# Mutational analysis of a minibinder against an acyl-CoA thioesterase

The target is an acyl-CoA thioesterase from Alphaproteobacteria.

Target sequence: MADGNRAPPDRLVSYRWFNRLTTRWSDNDGYAHVNNAIYYSFFDTTITRMMLALTAFDLQRSDVIGLVVESGCRYFAPLAFPDDINAGLRVGSLGRSSVRYEIGLFRADAEQASAQGHFIHVMVDRSDNRPVPIPGELRAVLETLMVPG

Starting binder sequence: MPRVTLRDADVTLTLTAESDNEVILDAEGERYRARFTQPVDDPAELLERLAERVLERPARTPAEIIDRAVAHLQNLLPGSGVILEPLPPSE

Predicted complex (target, then binder):
Amino acid sequence: MADGNRAPPDRLVSYRWFNRLTTRWSDNDGYAHVNNAIYYSFFDTTITRMMLALTAFDLQRSDVIGLVVESGCRYFAPLAFPDDINAGLRVGSLGRSSVRYEIGLFRADAEQASAQGHFIHVMVDRSDNRPVPIPGELRAVLETLMVPG
Amino acid sequence: MPRVTLRDADVTLTLTAESDNEVILDAEGERYRARFTQPVDDPAELLERLAERVLERPARTPAEIIDRAVAHLQNLLPGSGVILEPLPPSE
């Protein structure tokens, strides 16, 4: 069944961590809306800001890094400069080495998402790119961002 | 603890600042704790401003008013991330 194609956009409160993003003139394409590729920059920035805000994990010095192995986005309504965005983040699944981040982008004051995306990271050793367990400090934070069920 | 109760049409929203970085939002038993990374200087003022923003438009359901309150809270806290935790319904 294709009933999932009819699901409404997520509510704001289905996410667990929020931060504000701004749009820039250069984010718009020739059709006066944010270029679809720029949405992935919003997702990546939101994940990185969460790590900076909630962990002492040093992305620049760590022996462990997150590699993006999958990403995607569903679009419900356009974003455009000069929209401000409330970016919501949650963890949809959490494995030994992998994490699925789910991100909702809401225009400021909007109650329904304009876009819903995901990034799947696999934590790897920086030196050889082999998978390693998610570091304990980061795992503890990610567990707090998981949605029930 | 600073507390504001507002009523919009058929919906009641109660806001409580449990500390300088934490607000409880309660829309008729749908409850959340919002914790922000940057403490505010005046929690009571934060609640009053939040209530004003929520009342700018009418809400018909607890879901509408709480989603709106969360959105406005983020807008009032520039530079601060917000962690949102669902809470059990109040007695």
């Amino acid at each position: 069944m294709a009933d999932g194609n009819r699901a409404p956009p997520d509510r704001l409160v289905s996410y667990r961590w929020f931060n504000r993003l701004t749009t820039r003139w250069s984010d718009n394409d020739g059709y006066a809306h944010v270029n679809n590729a720029i949405y992935y920059s919003f997702f990546d920035t939101t994940i990185t800001r969460m790590m900076l805000a909630l962990t002492a994990f040093d992305l620049q010095r760590s022996d462990v890094i997150g590699l993006v192995v999958e990403s995607g986005c569903r679009y419900f309504a356009p974003l455009a400069f000069p929209d401000d965005i409330n970016a919501g983040l949650r963890v949809g699944s959490l494995g030994r080495s992998s994490v699925r981040y789910e991100i909702g982008l809401f225009r400021a004051d909007a109650e329904q998402a304009s876009a819903q995306g995901h990034f799947i990271h696999v934590m790897v050793d920086r030196s050889d790119n082999r998978p390693v367990p998610i570091p304990g400090e980061l795992r503890a934070v990610l567990e707090t961002l998981m949605v029930p069920g | 603890m600073p507390r504001v109760t507002l009523r919009d049409a058929d919906v009641t929203l109660t806001l409580t600042a449990e500390s300088d970085n934490e607000v409880i939002l309660d829309a008729e038993g749908e409850r959340y704790r919002a914790r922000f990374t940057q403490p505010v200087d005046d929690p009571a003022e934060l609640l009053e401003r939040l209530a004003e923003r929520v009342l700018e438009r009418p809400a018909r359901t607890p879901a509408e008013i709480i989603d709106r309150a969360v959105a406005h809270l983020q807008n009032l806290l520039p530079g601060s991330g917000v962690i949102l935790e669902p809470l059990p319904p109040s007695e």

All structures and binding outcomes here are computed predictions, not experimental measurements.

## E64D

If E64D is introduced into the starting binder, the initial baseline, predicted binding stays about the same. Binder E64, in helix 2, only grazes target E111, and the shorter aspartate makes no lasting contact, so there appears to be little to lose. The mutation is not kept.

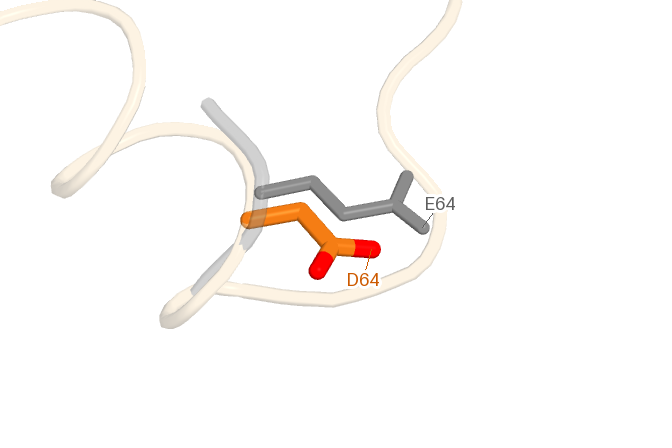
E64D, with the old side chain gray and the new one orange; target residues, otherwise blue, are too distant to be drawn. Only one of the repeated predictions is pictured each time, with dashes for its possible hydrogen bonds; the text follows the consensus of the predictions, so the two can differ.

## Y32V/D67I

The Y32V/D67I mutant looks like a large step backward in the prediction. In the baseline, Y32 in strand 4 rests against target V13, while D67 in helix 2 forms a salt bridge with target R11. The mutations remove an aromatic ring and a charge, but the variant cannot be placed reliably, leaving its contacts unknown.

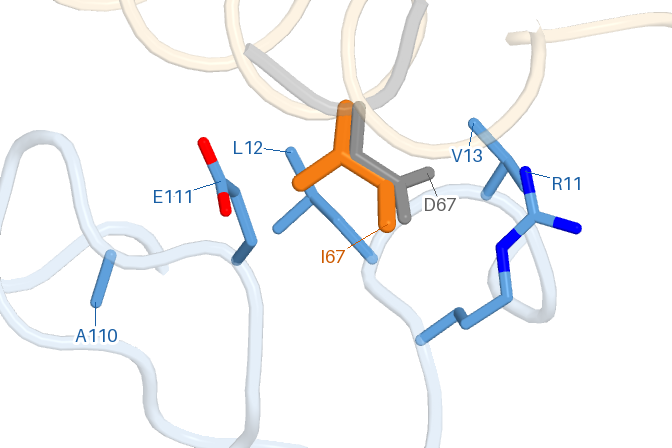
D67I, superimposed on the baseline pose, with target R11, L12, V13, A110 and E111.

## E64T

In the E64T variant, predicted recognition of the target is essentially unchanged. Threonine, like aspartate, makes no persistent contact, suggesting that binder position 64 does not need a negative charge. The baseline stands.

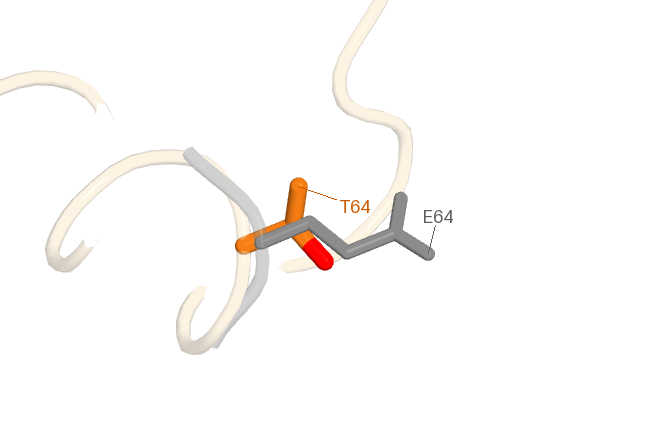
E64T, with no target residue near enough to show.

## T37F

Introducing T37F is predicted to weaken binding. Binder T37 lies in a loop without stable target contact, whereas phenylalanine reaches target A53 and L54. This hydrophobic pairing looks reasonable, and the contacts do not explain the loss.

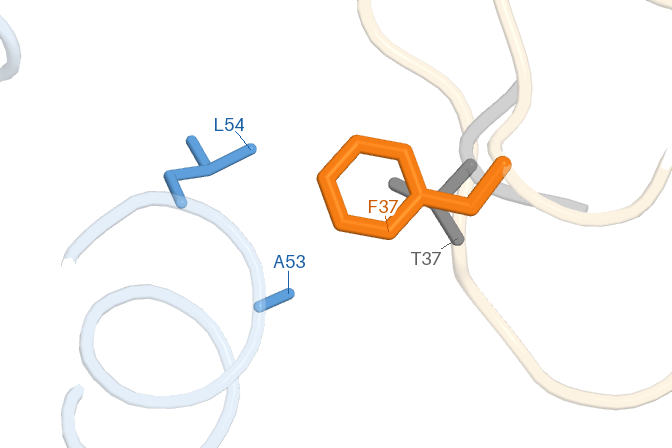
T37F beside target A53 and L54.

## D67Q

D67Q comes out as a major setback for modelled binding. The neutral, longer glutamine lies against target L12 and E111 but gives up the salt bridge to target R11. Binder R57 and R68 also lose their bridges to E111, suggesting that the aspartate helps position several charge pairs.

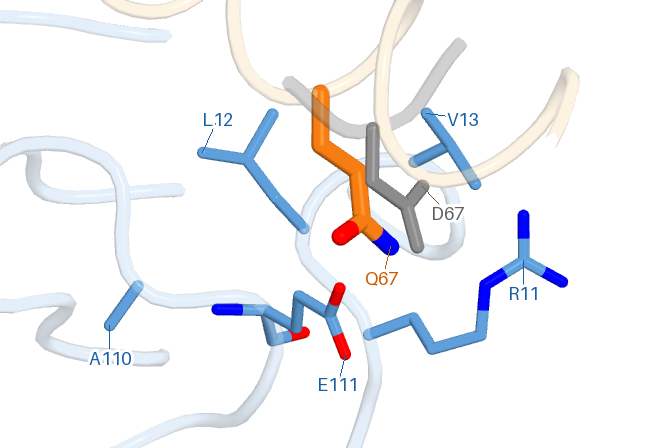
D67Q with target R11, L12, V13, A110 and E111.

## E30Y/A63Y

In the E30Y/A63Y variant, predicted recognition is poorer. Binder E30, in strand 4, pairs with target R11, whereas Y30 has no lasting contact. In helix 2, Y63 leans on R11, which alanine only brushed. The added packing may not repay the lost salt bridge, although neither mutation is tested alone.

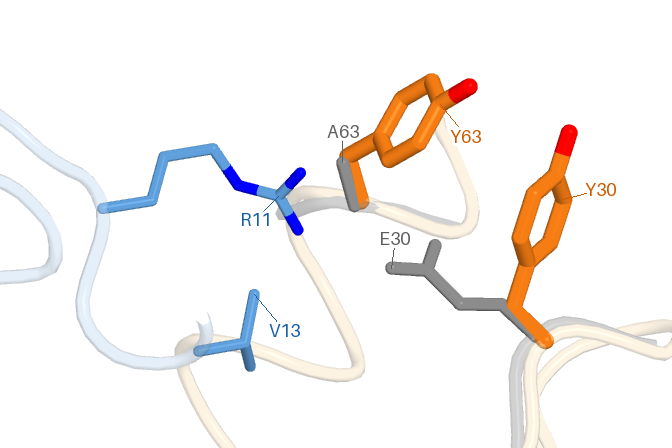
E30Y and A63Y with target R11 and V13.

## D67N/A71G

If D67N/A71G is introduced, binding is expected to weaken. Binder N67 exchanges the bridge to target R11 for hydrogen bonds to target N86 and the A110 backbone. One helical turn away, G71 loses alanine's contact with target D109, and both bridges to target E111 disappear. The resemblance to D67Q points to the lost charge, though glycine may also loosen the helix.

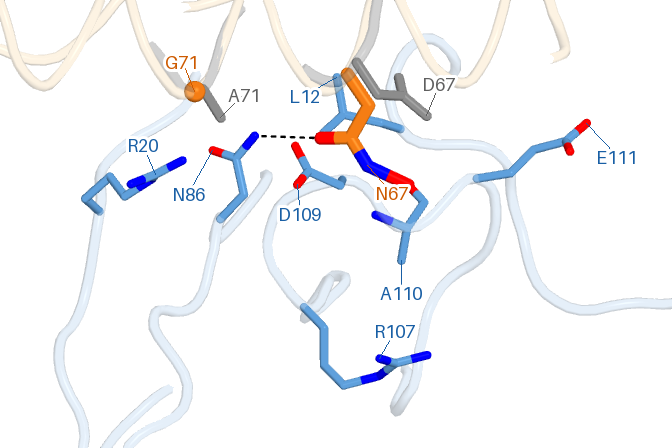
D67N and A71G, with the old binder overlaid on the new pose, near target L12, N86, D109, A110 and E111.

## R68F/Q74V

The R68F/Q74V mutant looks neutral in the prediction and is not kept. In helix 2, F68 replaces a salt bridge to target E111 with packing, while V74 retains glutamine's contacts with target F18 and N86 but not N19. The bridge from binder position 68 seems dispensable.

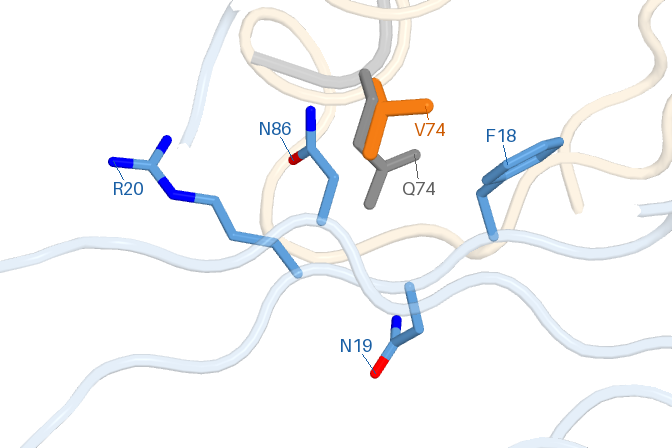
Q74V with target F18, N19, R20 and N86.

## H72Q/L84E

In the H72Q/L84E variant, computed recognition is far poorer. Baseline H72, in helix 2, hydrogen-bonds to target D109. L84, in strand 5, pairs with the backbone of target R16 and sits against V13 and F18. No dependable pose emerges for the variant. A carboxylate on that hydrophobic patch is a plausible cause, but H72Q may contribute.

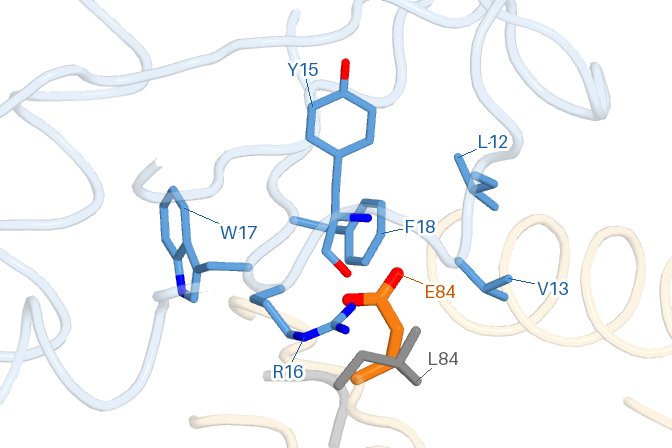
L84E, superimposed on the baseline pose, with target residues including V13, R16 and F18.

## H72R/Q74R

With H72R/Q74R in helix 2, predicted binding remains about level. Binder R72 adds a salt bridge to target D109, histidine's hydrogen-bond partner. R74 keeps glutamine's contacts and hydrogen-bonds to target N86, but approaches the positive charge of target R20. Attraction and repulsion may offset each other, and neither mutation is retained.

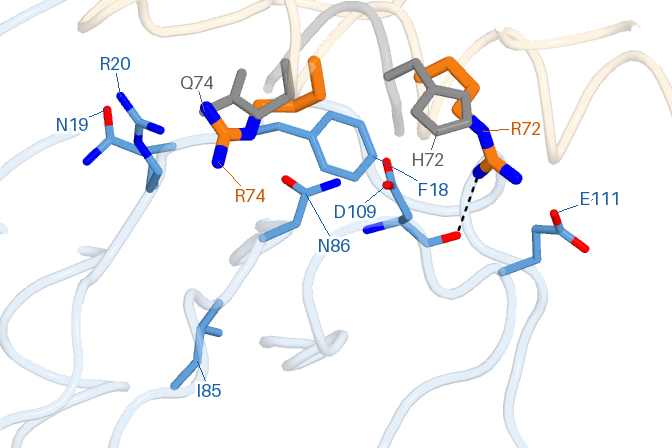
H72R and Q74R with target residues including F18, R20, N86 and D109.

## L84I

The L84I mutant looks equivalent to the baseline in the model and is not adopted. Isoleucine preserves the backbone hydrogen bond to target R16 and the contact with F18, while losing V13. This strand position apparently tolerates a differently shaped hydrophobic side chain.

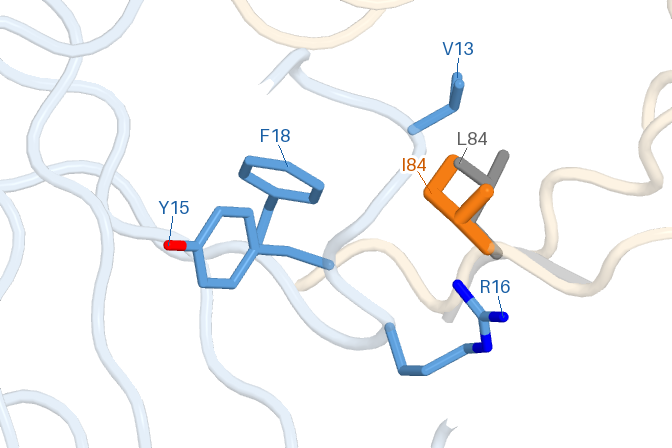
L84I with target V13, Y15, R16 and F18.

## A63Y/P86Y

In the A63Y/P86Y variant, predicted recognition declines. Binder Y63 again presses against target R11, and the bridge from binder E30 to R11 is lost. In strand 5, Y86 gives up proline's contact with target R16. Both A63Y variants lack the E30 bridge and fare worse, but each carries a second mutation.

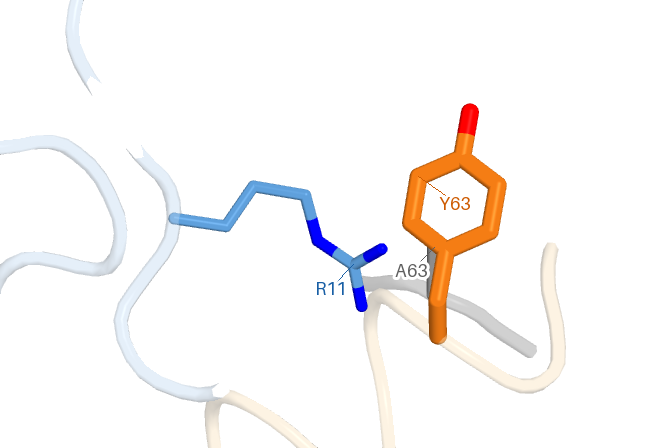
A63Y beside target R11.

## R68K

If R68K is introduced, binding is expected to stay much the same. Lysine touches target E111 without arginine's salt bridge, supporting the inference that this bridge matters little. Binder D67 also loses contact with target V13 at no evident cost. The baseline is unchanged.

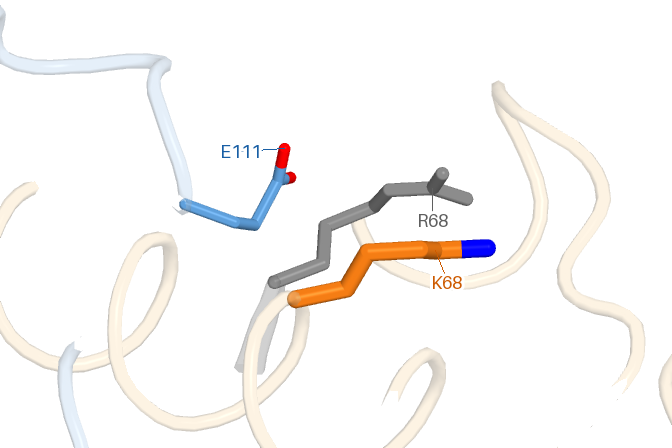
R68K beside target E111.

## R57L/P86N

The R57L/P86N mutant looks like a step backward in predicted binding. Leucine at binder loop position 57 cannot reproduce arginine's salt bridge to target E111, and asparagine only skims target R16, where proline was seated. Either loss could be responsible.

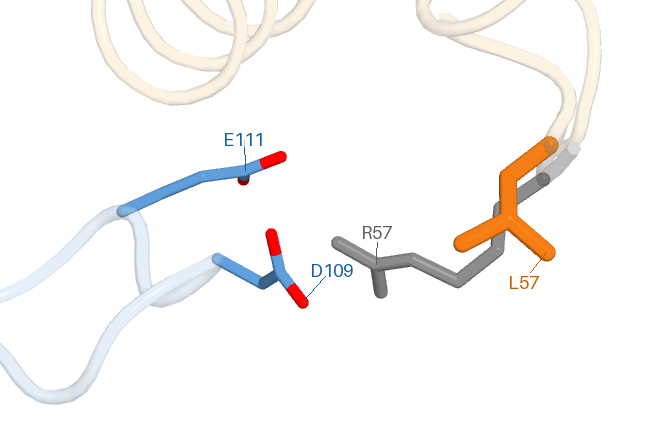
R57L with target D109 and E111.

## Q74S/P86T

In the Q74S/P86T variant, modelled recognition is about the same. Both binder positions trade packing for hydrogen bonds, S74 to target N86 and T86 to target R16. New contacts elsewhere with target W17 and A108 may help compensate. The pair is not carried forward.

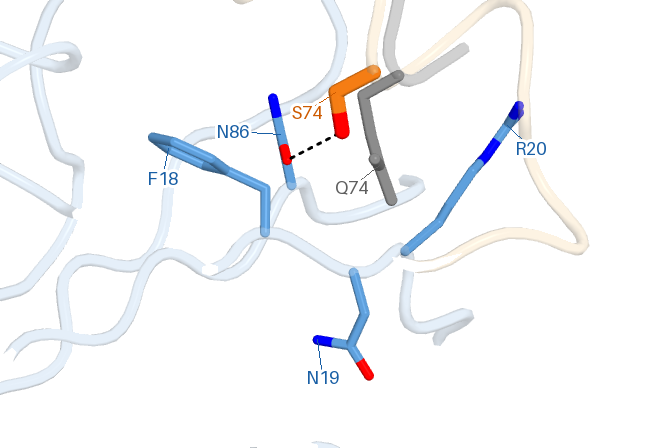
Q74S with target F18, N19, R20 and N86.

## A71R/G81Q

Introducing A71R/G81Q is predicted to improve binding. Where binder A71 met only target D109, arginine reaches L12 and lies along the acidic A108–E111 loop, hydrogen-bonding to the A108 backbone and forming a salt bridge with E111. In a binder loop, G81 scarcely reached the target, whereas glutamine rests on W17 and N19 and hydrogen-bonds to the latter. Both appear to fill unused space with complementary groups, so credit cannot be divided. This variant becomes the baseline.

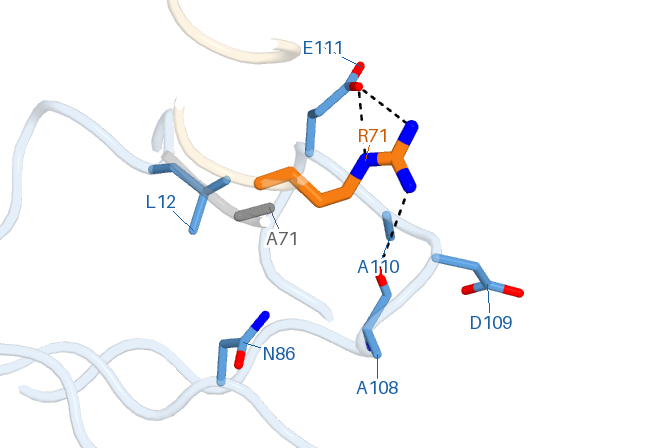
A71R with target L12, N86 and A108 through E111.

## A63N/N75Y

The A63N/N75Y mutant looks far worse than the new baseline in the prediction. Binder N75, in helix 2, hydrogen-bonds to target R20, N86 and the A108 backbone, whereas tyrosine merely lies against R20. Binder N63 gains a hydrogen bond to target R11, but binder R71 loses its bridge to target E111, which binder E64 now approaches. A bulky ring probably disrupts this polar network, although N75Y is not tested alone.

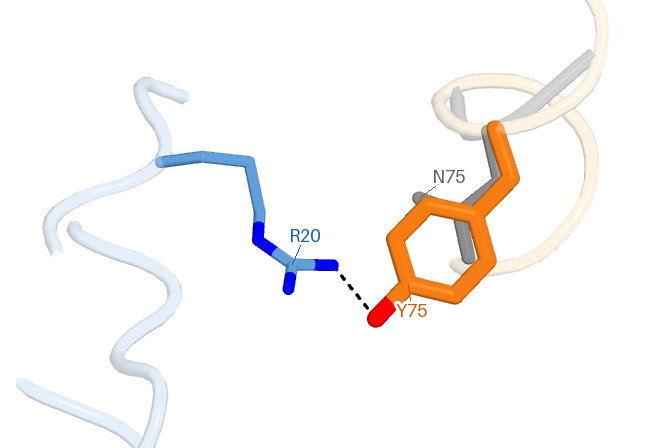
N75Y beside target R20, with the old binder overlaid on the new pose.

## P78A

In the P78A variant, predicted recognition is effectively unaltered. Proline and alanine at this binder loop position both make only glancing contact with target R20, consistent with a peripheral role. The baseline keeps proline.

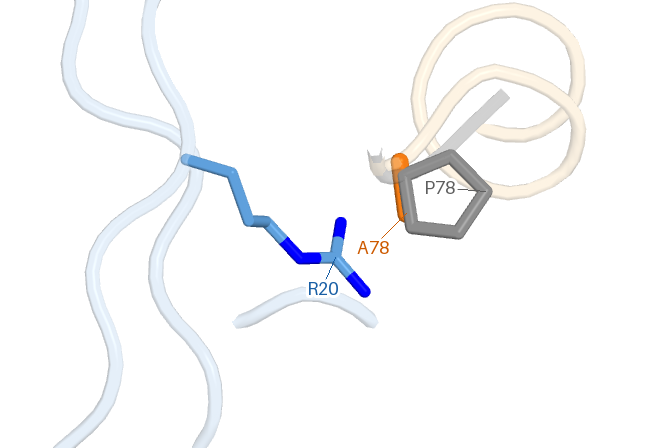
P78A beside target R20.

## Q74L

If Q74L is introduced, predicted binding improves greatly. Leucine keeps glutamine's packing against target F18 and N86 and loses the hydrogen bond to N86, so no new contact explains the gain. A nonpolar side chain may better suit the F18 ring. Valine gave no gain earlier, perhaps because it is shorter, though it came with R68F and on a different baseline. Q74L is retained.

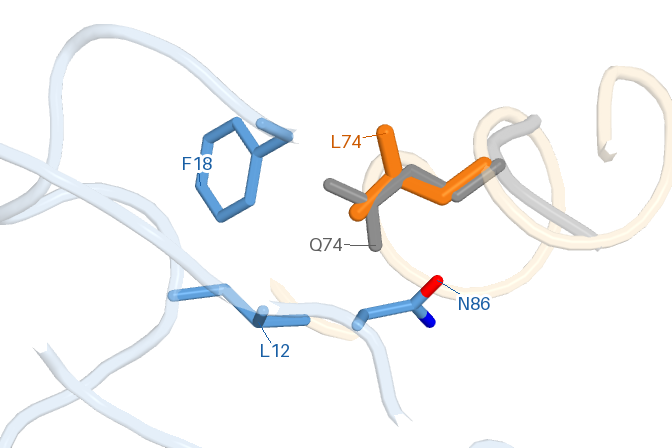
Q74L with target L12, F18 and N86.

## A71R/Q74L/G81Q

The best design overall carries A71R/Q74L/G81Q. Its predicted binding is far better than that of the starting binder, and its interface is modelled with confidence.

Final binder sequence: MPRVTLRDADVTLTLTAESDNEVILDAEGERYRARFTQPVDDPAELLERLAERVLERPARTPAEIIDRAVRHLLNLLPGSQVILEPLPPSE

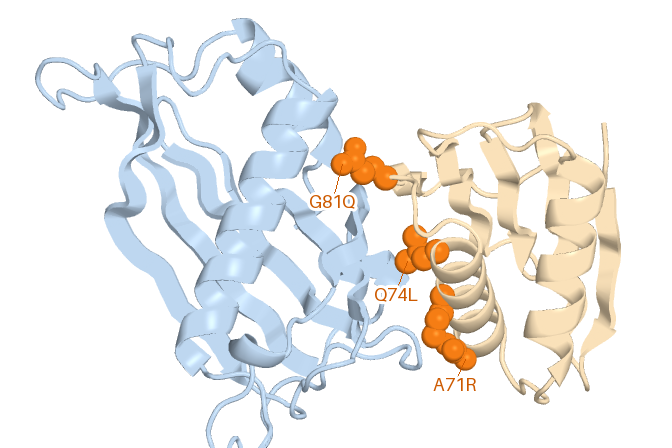
The final complex, with the target pale blue, the binder pale orange and the A71R, Q74L and G81Q side chains as orange spheres.

The predictions favor a binder with complementary charges: acidic D67 and E30 facing target R11, and basic R57 and R71 facing target E111. They favor hydrophobic side chains on target L12, V13 and F18, supplied by binder Y32, V70, L74 and leucine or isoleucine at 84. Binder V82 and L84 pair their backbones with target F18 and R16, while the amides of binder N75 and Q81 supply hydrogen bonds around target N19, R20 and N86.

Binder positions 64, 68 and 78 tolerate the substitutions tried. The predictions disfavor neutralizing D67 or placing phenylalanine at 37. With less certainty, because the evidence comes from paired mutations, they also argue against a negative charge at 84, tyrosine at 63 or 75, and removing the charges at 30 and 57.